User: What surface of the target does this nanobody cover? The target is a glycoside hydrolase family 73 protein from Thiolapillus sp., or possibly one domain of it.

Target: MQEPNYVEKKPEPKLSKPGNPEAFTSFMFIAFGSWLTREGFDPKIVIAQSALETGWGRHTPGHNLFGIKSYHEDHMGTKKLVTTEVVNDREVHALAEFSSPNSFDASVRAYIHLIKHTRRYRHIMELLKGLPATAENAEKYITAVHDAGYSTDPKYVIKAMGCYNRVSSIIDSMVN

Starting nanobody: EVQLVESGGGLVQAGGSLRLSCVASGIDISRIAMAWYRQPPGNERDWVATIYGKITYYADSVKGRFTVSRDNAKNTLYLQMNSLEPEDTATYYCWDYVYRIWGQGTLVTVSS

Folding the sequences together gives this model.
């Protein structure tokens, strides 16, 4: 057995019912919601994108929540895939990754890096900065990331907003 | 700067009780998820319990014996451990879900 043994008994709280929207949303919100909020995201949007990508957690190969080639594998100096950018960035992120208890953390960190720090997407965070977390502004965000090439699916915005509406209902019931 | 400091560990006989504390500074724990993990000697860290608002979750191995709670006025997370077993011997760590950092840990040794 290498380093990752029992890594964690499934994410905490446990992702116990793959494909179940309530279970997936609760898992994502507890594990990542406050982190995403601190990073400037509306967690409902990010969870909705992950729900669409994974079928509400039914399919998470390599603990990949977003269908992004793992930032950790491509950019954080995984021993298999090392690029100049990954090597240059790994000193800080590798330490954080090493200490993380959740095997999905790398996927969320990759999403954050993709949107905030790459040329394709970083303008989107600036355009929406300070706007309230409404469904209208969620759609603007999702449309902007789609237009920047996040997905080739021409129905991406419609599908992601469907997930957003379900995620929003679930989260509102958790916090109210 | 966010800091988490665990305390309350020690030696206790099987069947006994301990309460662990995790004092947080630089972050308001009342509005975020917090967790306890433990690392048995020679093993990986295992999840023990999570609290977010009024919601608590427990690993199966500690359900009914351990209670996670917090005191918002003291910005302190607690783990009440009852009916301790030798298998509970570990270094116990608190974890915050926002900055995703660990405390330094507090050792609990449960003797037969």
């Amino acid at each position: 057995m290498q380093e990752p043994n029992y890594v964690e008994k499934k994410p905490e709280p446990k992702l116990s019912k793959p494909g179940n929207p309530e279970a997936f949303t609760s898992f994502m919100f507890i594990a990542f919601g406050s982190w995403l909020t601190r990073e400037g995201f509306d967690p409902k949007i990010v969870i909705a994108q992950s729900a669409l990508e994974t079928g509400w957690g039914r399919h998470t190969p390599g603990h990949n929540l977003f269908g992004i080639k793992s930032y950790h594998e491509d950019h954080m100096g995984t021993k298999k895939l090392v690029t100049t950018e990954v090597v240059n960035d790994r000193e800080v992120h590798a330490l954080a990754e090493f200490s993380s208890p959740n095997s999905f953390d790398a996927s969320v960190r990759a999403y954050i890096h993709l949107i905030k720090h790459t040329r394709r997407y970083r303008h989107i965070m600036e355009l929406l900065k300070g706007l309230p977390a409404t469904a209208e502004n969620a759609e603007k965000y999702i449309t902007a990331v789609h237009d920047a090439g996040y997905s080739t699916d021409p129905k991406y915005v419609i599908k992601a907003m469907g997930c957003y509406n379900r995620v929003s209902s679930i989260i509102d019931s958790m916090v109210n | 700067e966010v800091q988490l400091v665990e305390s309350g560990g020690g030696l206790v006989q099987a069947g006994g009780s301990l309460r662990l504390s995790c004092v947080a500074s630089g972050i308001d724990i009342s509005r975020i998820a917090m967790a306890w993990y433990r690392q048995p000697p020679g093993n990986e860290r295992d999840w023990v319990a999570t609290i977010y608002g009024k919601i608590t979750y427990y690993a199966d191995s500690v359900k009914g014996r351990f209670t996670v709670s917090r005191d918002n006025a003291k910005n302190t997370l607690y783990l009440q451990m009852n009916s301790l077993e030798p298998e509970d011997t570990a270094t116990y760590y608190c974890w915050d879900y926002v900055y995703r950092i660990w405390g330094q840990g507090t050792l609990v040794t449960v003797s037969s």

Reply: It covers a helical stretch of the target from F29 to R38, a patch from S99 to R109, and part of the N-terminal loop. Every structure and binding outcome here comes from prediction, with nothing measured. Residues are numbered sequentially along each chain, not by an antibody scheme. Each mutant is compared with the template, meaning the best design so far.

User: Is Y57F/Y99F predicted to bind more strongly than the starting template?

Reply: No, it is predicted to be weaker. In the template, binder Y57 in CDR2 rests on target P13, and binder Y99 in CDR3 lies against target R38. Both mutations keep the ring and remove its hydroxyl. The mutant cannot be placed reliably on the target, and neither change can be singled out.

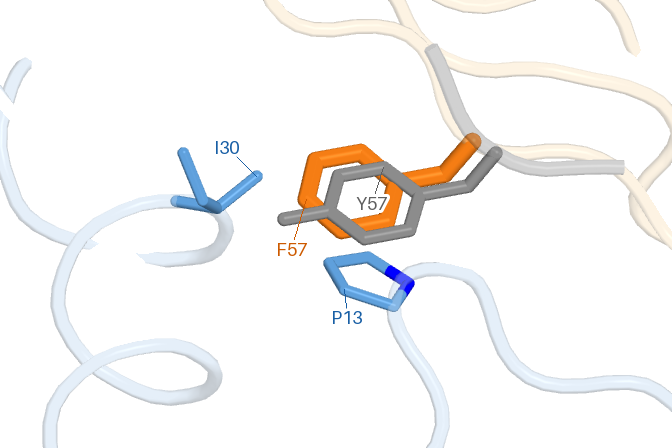
Y57F is shown near target P13 and I30, with the old side chain gray, the new one orange and target residues blue. The close-ups each come from a single predicted structure, whose polar contacts are dashed; only those that persist from model to model count as bonds in the text.

User: What is your best estimate for Y99Q: does it strengthen, weaken or preserve binding?

Reply: It weakens it, by this estimate. Glutamine can form hydrogen bonds but lacks the flat ring that binder Y99 presents to target R38. Its own contacts are uncertain, but the result suggests that this arginine suits an aromatic partner.

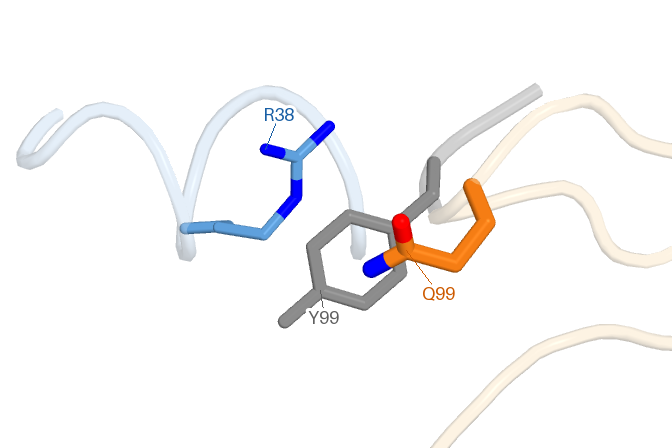
Y99Q is shown beside target R38.

User: Is it fair to say that Y52W/W95L outperforms the template in the predictions?

Reply: No, it underperforms. Binder Y52 in CDR2 sits against target F29 and I30, while binder W95 in CDR3 covers target P101. One ring grows, the other gives way to a smaller aliphatic group, and no dependable pose emerges. Either change could spoil a hydrophobic fit.

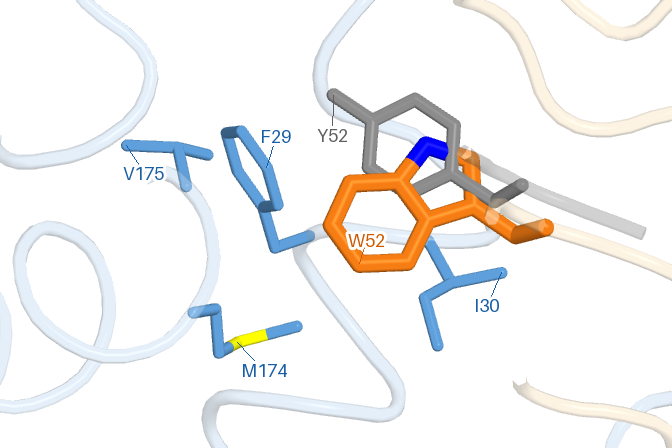
Y52W is shown with target F29, I30, M174 and V175.

User: Choose one label for R100H: beneficial, detrimental or neutral.

Reply: Detrimental, with a large predicted loss. Binder R100 in CDR3 forms a salt bridge with target D105, hydrogen-bonds to the backbone of target A31, and lies against target F32 and W35, despite the like charge of target R109 nearby. The mutant's placement is unresolved, but a shorter, mostly neutral histidine probably cannot do all these jobs.

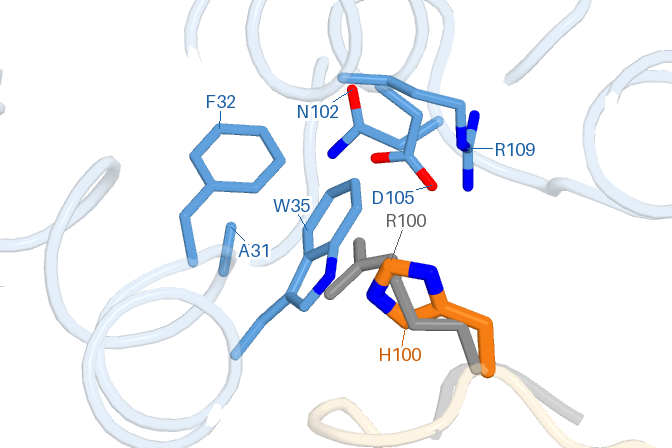
R100H is laid onto the template's pose near target A31, F32, W35 and D105.

User: Does W95Y/Y97H make this a better binder in the model?

Reply: No, a worse one is predicted. In CDR3, binder W95 and Y97 cover target P101 and A31, respectively. Smaller, more polar rings may suit these nonpolar residues less well, though there is no trustworthy pose to confirm this, and the two effects cannot be separated.

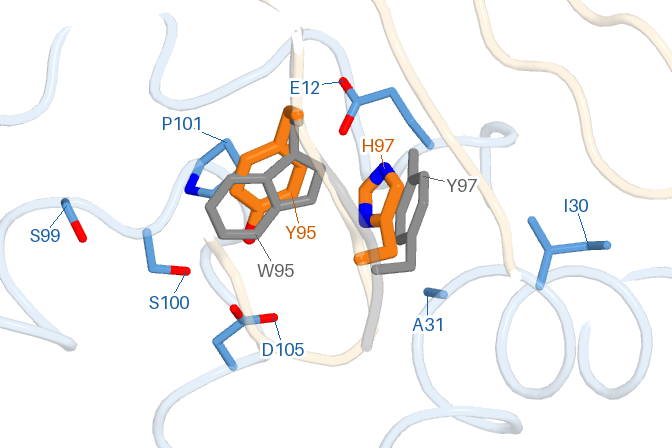
W95Y/Y97H is laid onto the template's pose near target I30, A31, S100 and P101.

User: Is Y57F/R100S expected to be a stronger binder than the template?

Reply: No, it is expected to be far weaker. Binder position 57 keeps the ring that meets target P13, but serine at binder position 100 has neither the reach nor the charge to pair with target D105. The new contacts are uncertain. Given R100H, losing the arginine is the likelier cause, although Y57F may contribute.

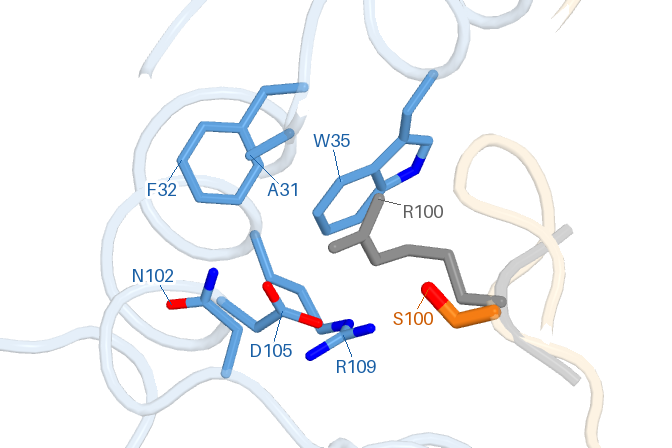
R100S is laid onto the template's pose near target A31, F32, W35 and D105.

User: Would you estimate that Y52V/A59Y strengthens, weakens or preserves binding?

Reply: It greatly weakens predicted binding. Valine removes the binder ring that meets target F29 and I30, while tyrosine adds bulk at CDR2 position 59, where alanine has no consistent target contact. Lost packing and new crowding are both plausible, and the mutant has no clear pose to distinguish them.

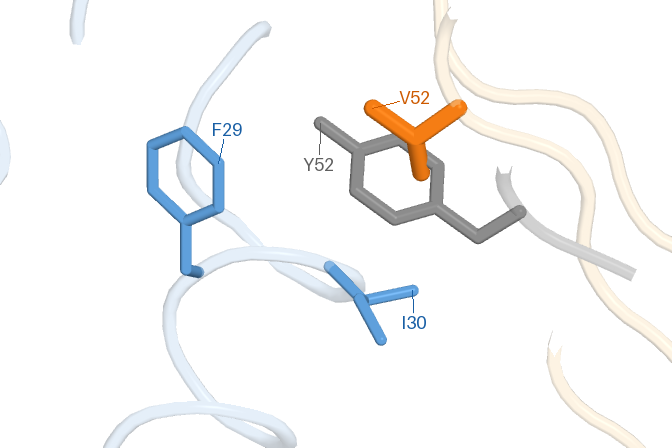
Y52V is shown beside target F29 and I30.

User: Is it correct that R31G/I32S outperforms the template in predicted binding?

Reply: Correct, and it becomes the template. Binder R31 and I32 in CDR1 only graze target S34, and their smaller replacements make no lasting contact. However, the pose shifts: binder W95 gains contact with target S100, binder Y99 hydrogen-bonds to target R38, and binder R100 is no longer close to target R109. Trimming CDR1 may let CDR3 settle better, though neither mutation can take the credit alone.

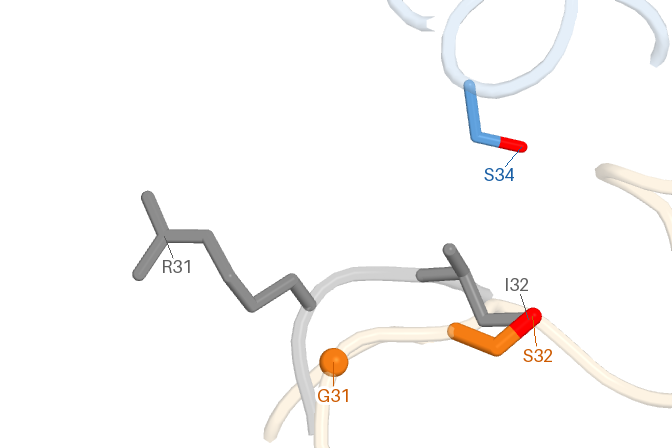
R31G/I32S is shown near target S34.

User: Does Y57E improve this new template's predicted binding?

Reply: No, it is predicted to be much worse. Binder Y57 now lies against target K10 and I30. Glutamate could in principle pair with the lysine, but no reliable pose supports that. A carboxylate may be a poor neighbor for nonpolar I30, or be repelled by target E8 and E12 in the nearby loop.

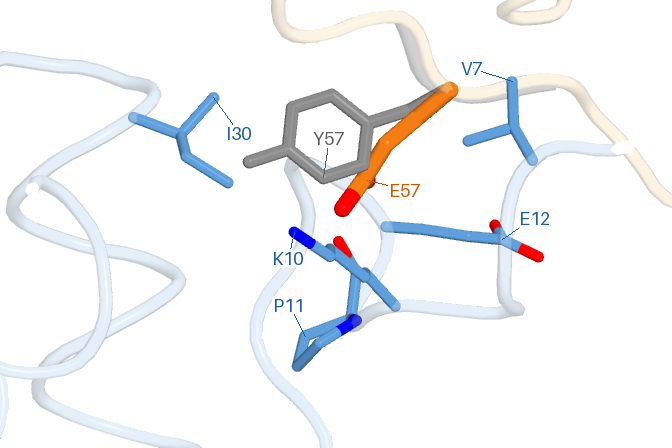
Y57E is laid onto the template's pose near target K10, E12 and I30.

User: Which label fits T50A/Y57D: beneficial, detrimental or neutral?

Reply: Detrimental, and heavily so in the prediction. Binder T50 in CDR2 only brushes target P13, while aspartate replaces the binder ring beside target K10 and I30 with a short acidic group. The result echoes Y57E, but the new contacts are unresolved and T50A may share the blame.

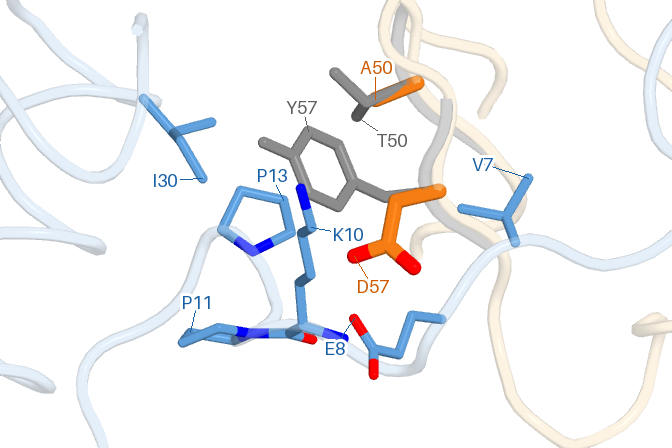
T50A/Y57D is laid onto the template's pose near target K10, P13 and I30.

User: Is Y97W a stronger predicted binder than the template?

Reply: No, it is computed to be far weaker. Binder Y97 fits against the small target A31. Tryptophan keeps the aromatic character but may be too bulky for the space, an inference that lacks a firm mutant pose.

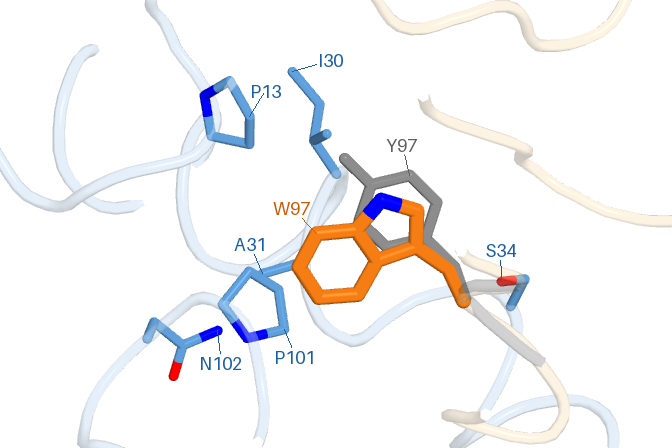
Y97W is laid onto the template's pose near target I30, A31, S34 and P101.

User: By your estimate, does G31K/Y57E strengthen, weaken or preserve binding?

Reply: It weakens it sharply, by this estimate. Lysine restores a long, positive side chain where binder G31 has no regular contact, and glutamate again replaces the ring against target K10 and I30. The complex is poorly defined. Y57E alone already produces a large predicted loss, and G31K does not rescue it.

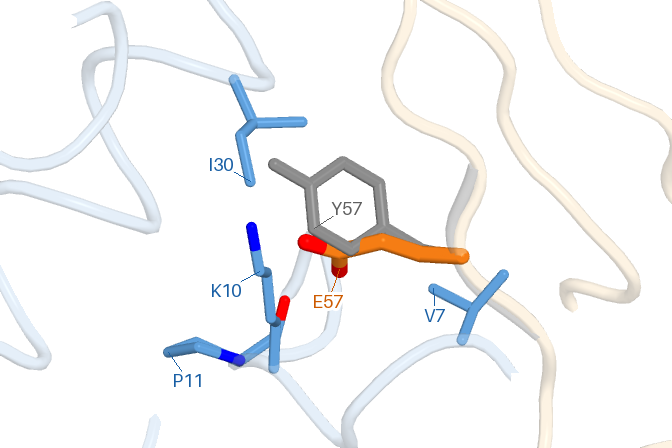
Y57E is laid onto the template's pose near target V7, K10, P11 and I30.

User: Would it be accurate to say that I55L/Y57R outperforms the template?

Reply: Yes, it is predicted to, and both mutations carry forward. In CDR2, binder I55 only skims target M174, whereas L55 nestles against both M174 and I30. Binder R57 keeps the contact with target I30 but leaves K10. As the pose shifts, binder Y52 trades target I30 for G33 and S34, and the backbone of binder A33 hydrogen-bonds to target S34.

Leucine's different branching may fit this hydrophobic patch better, and arginine's long chain offers packing without a negative charge. Their separate contributions are unknown.

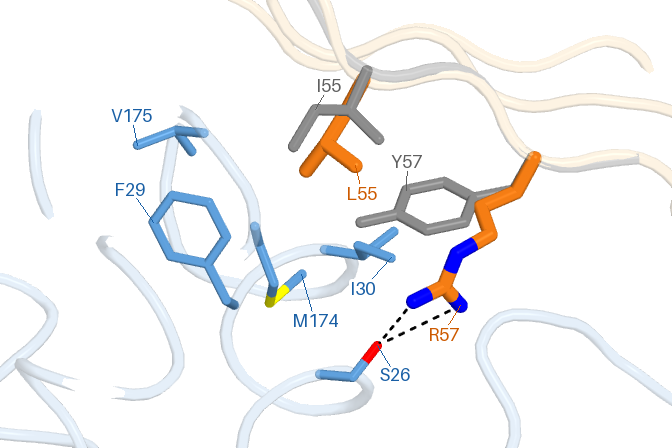
I55L/Y57R is shown near target S26, I30 and M174, with the earlier binder laid onto the new pose.

User: How would you label V98A: beneficial, detrimental or neutral?

Reply: Beneficial, with a large predicted gain, so this mutant becomes the template. Binder V98 in CDR3 rests against target S34 and R38. Alanine still touches S34, and its backbone now hydrogen-bonds to both residues. Removing the branched side chain probably lets the main chain approach the helix closely enough to form those bonds.

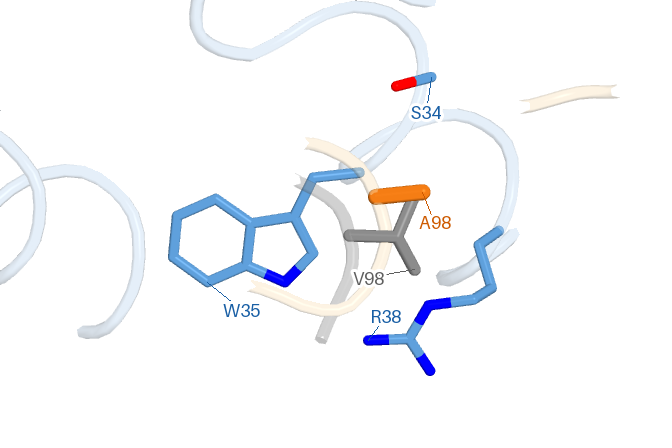
V98A is shown with target S34, W35 and R38.

User: Does G31T/Y99E make the template a better predicted binder?

Reply: No, it is predicted to be a worse one, so the template stays. Binder T31 only grazes target S34, as G31 now does. Binder E99 keeps the contact with target R38 and adds a salt bridge, while binder W102 gains packing against target S99. These contacts do not explain the loss. Giving up tyrosine may cost more than the salt bridge returns, in keeping with Y99Q, but G31T could also matter.

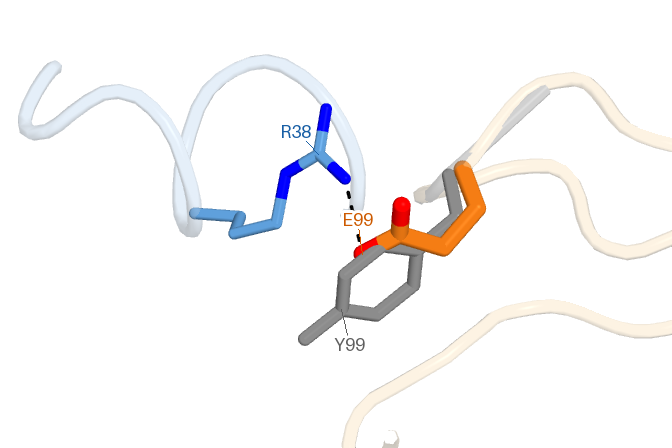
Y99E is shown beside target R38.

User: Which design is best overall?

Reply: It is R31G/I32S/I55L/Y57R/V98A, which has a confidently modelled interface and is predicted to bind far better than the starting nanobody.

Final sequence: EVQLVESGGGLVQAGGSLRLSCVASGIDISGSAMAWYRQPPGNERDWVATIYGKLTRYADSVKGRFTVSRDNAKNTLYLQMNSLEPEDTATYYCWDYAYRIWGQGTLVTVSS

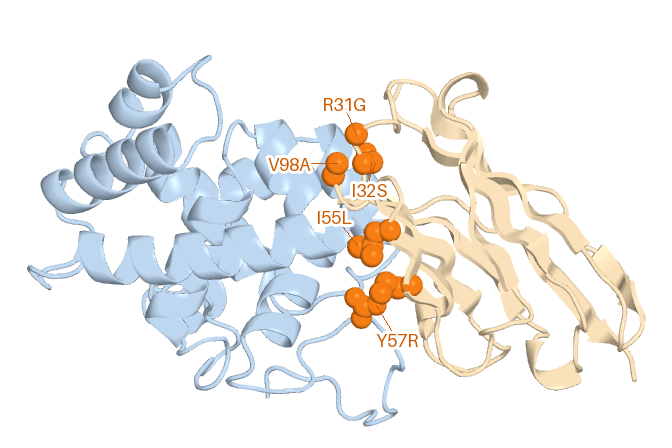
The final complex is shown with the target pale blue, the binder pale orange and the side chains that differ from the start as orange spheres.

User: What does this target want from a binder?

Reply: In CDR3, the predictions favor arginine at binder position 100, reaching target A31, F32, W35 and D105. They favor a small alanine at 98, whose backbone can bond to target S34 and R38. They also support keeping binder W95, Y97 and Y99 against target P101, A31 and R38, respectively.

In CDR2, they favor Y52, L55 and R57 around target F29 and I30, with R57 also hydrogen-bonding to target S26 in the final model. In CDR1, they favor the small G31 and S32. These preferences, like that for W95, rest on paired mutations. Binder framework residues Y37, E44, W47 and W102 touch the target's loops, but alternatives there are untested.

The predictions argue against shortening binder R100, putting an acid at 57, enlarging Y97 to tryptophan, or trading Y99 for a flexible polar side chain, even one that offers a salt bridge.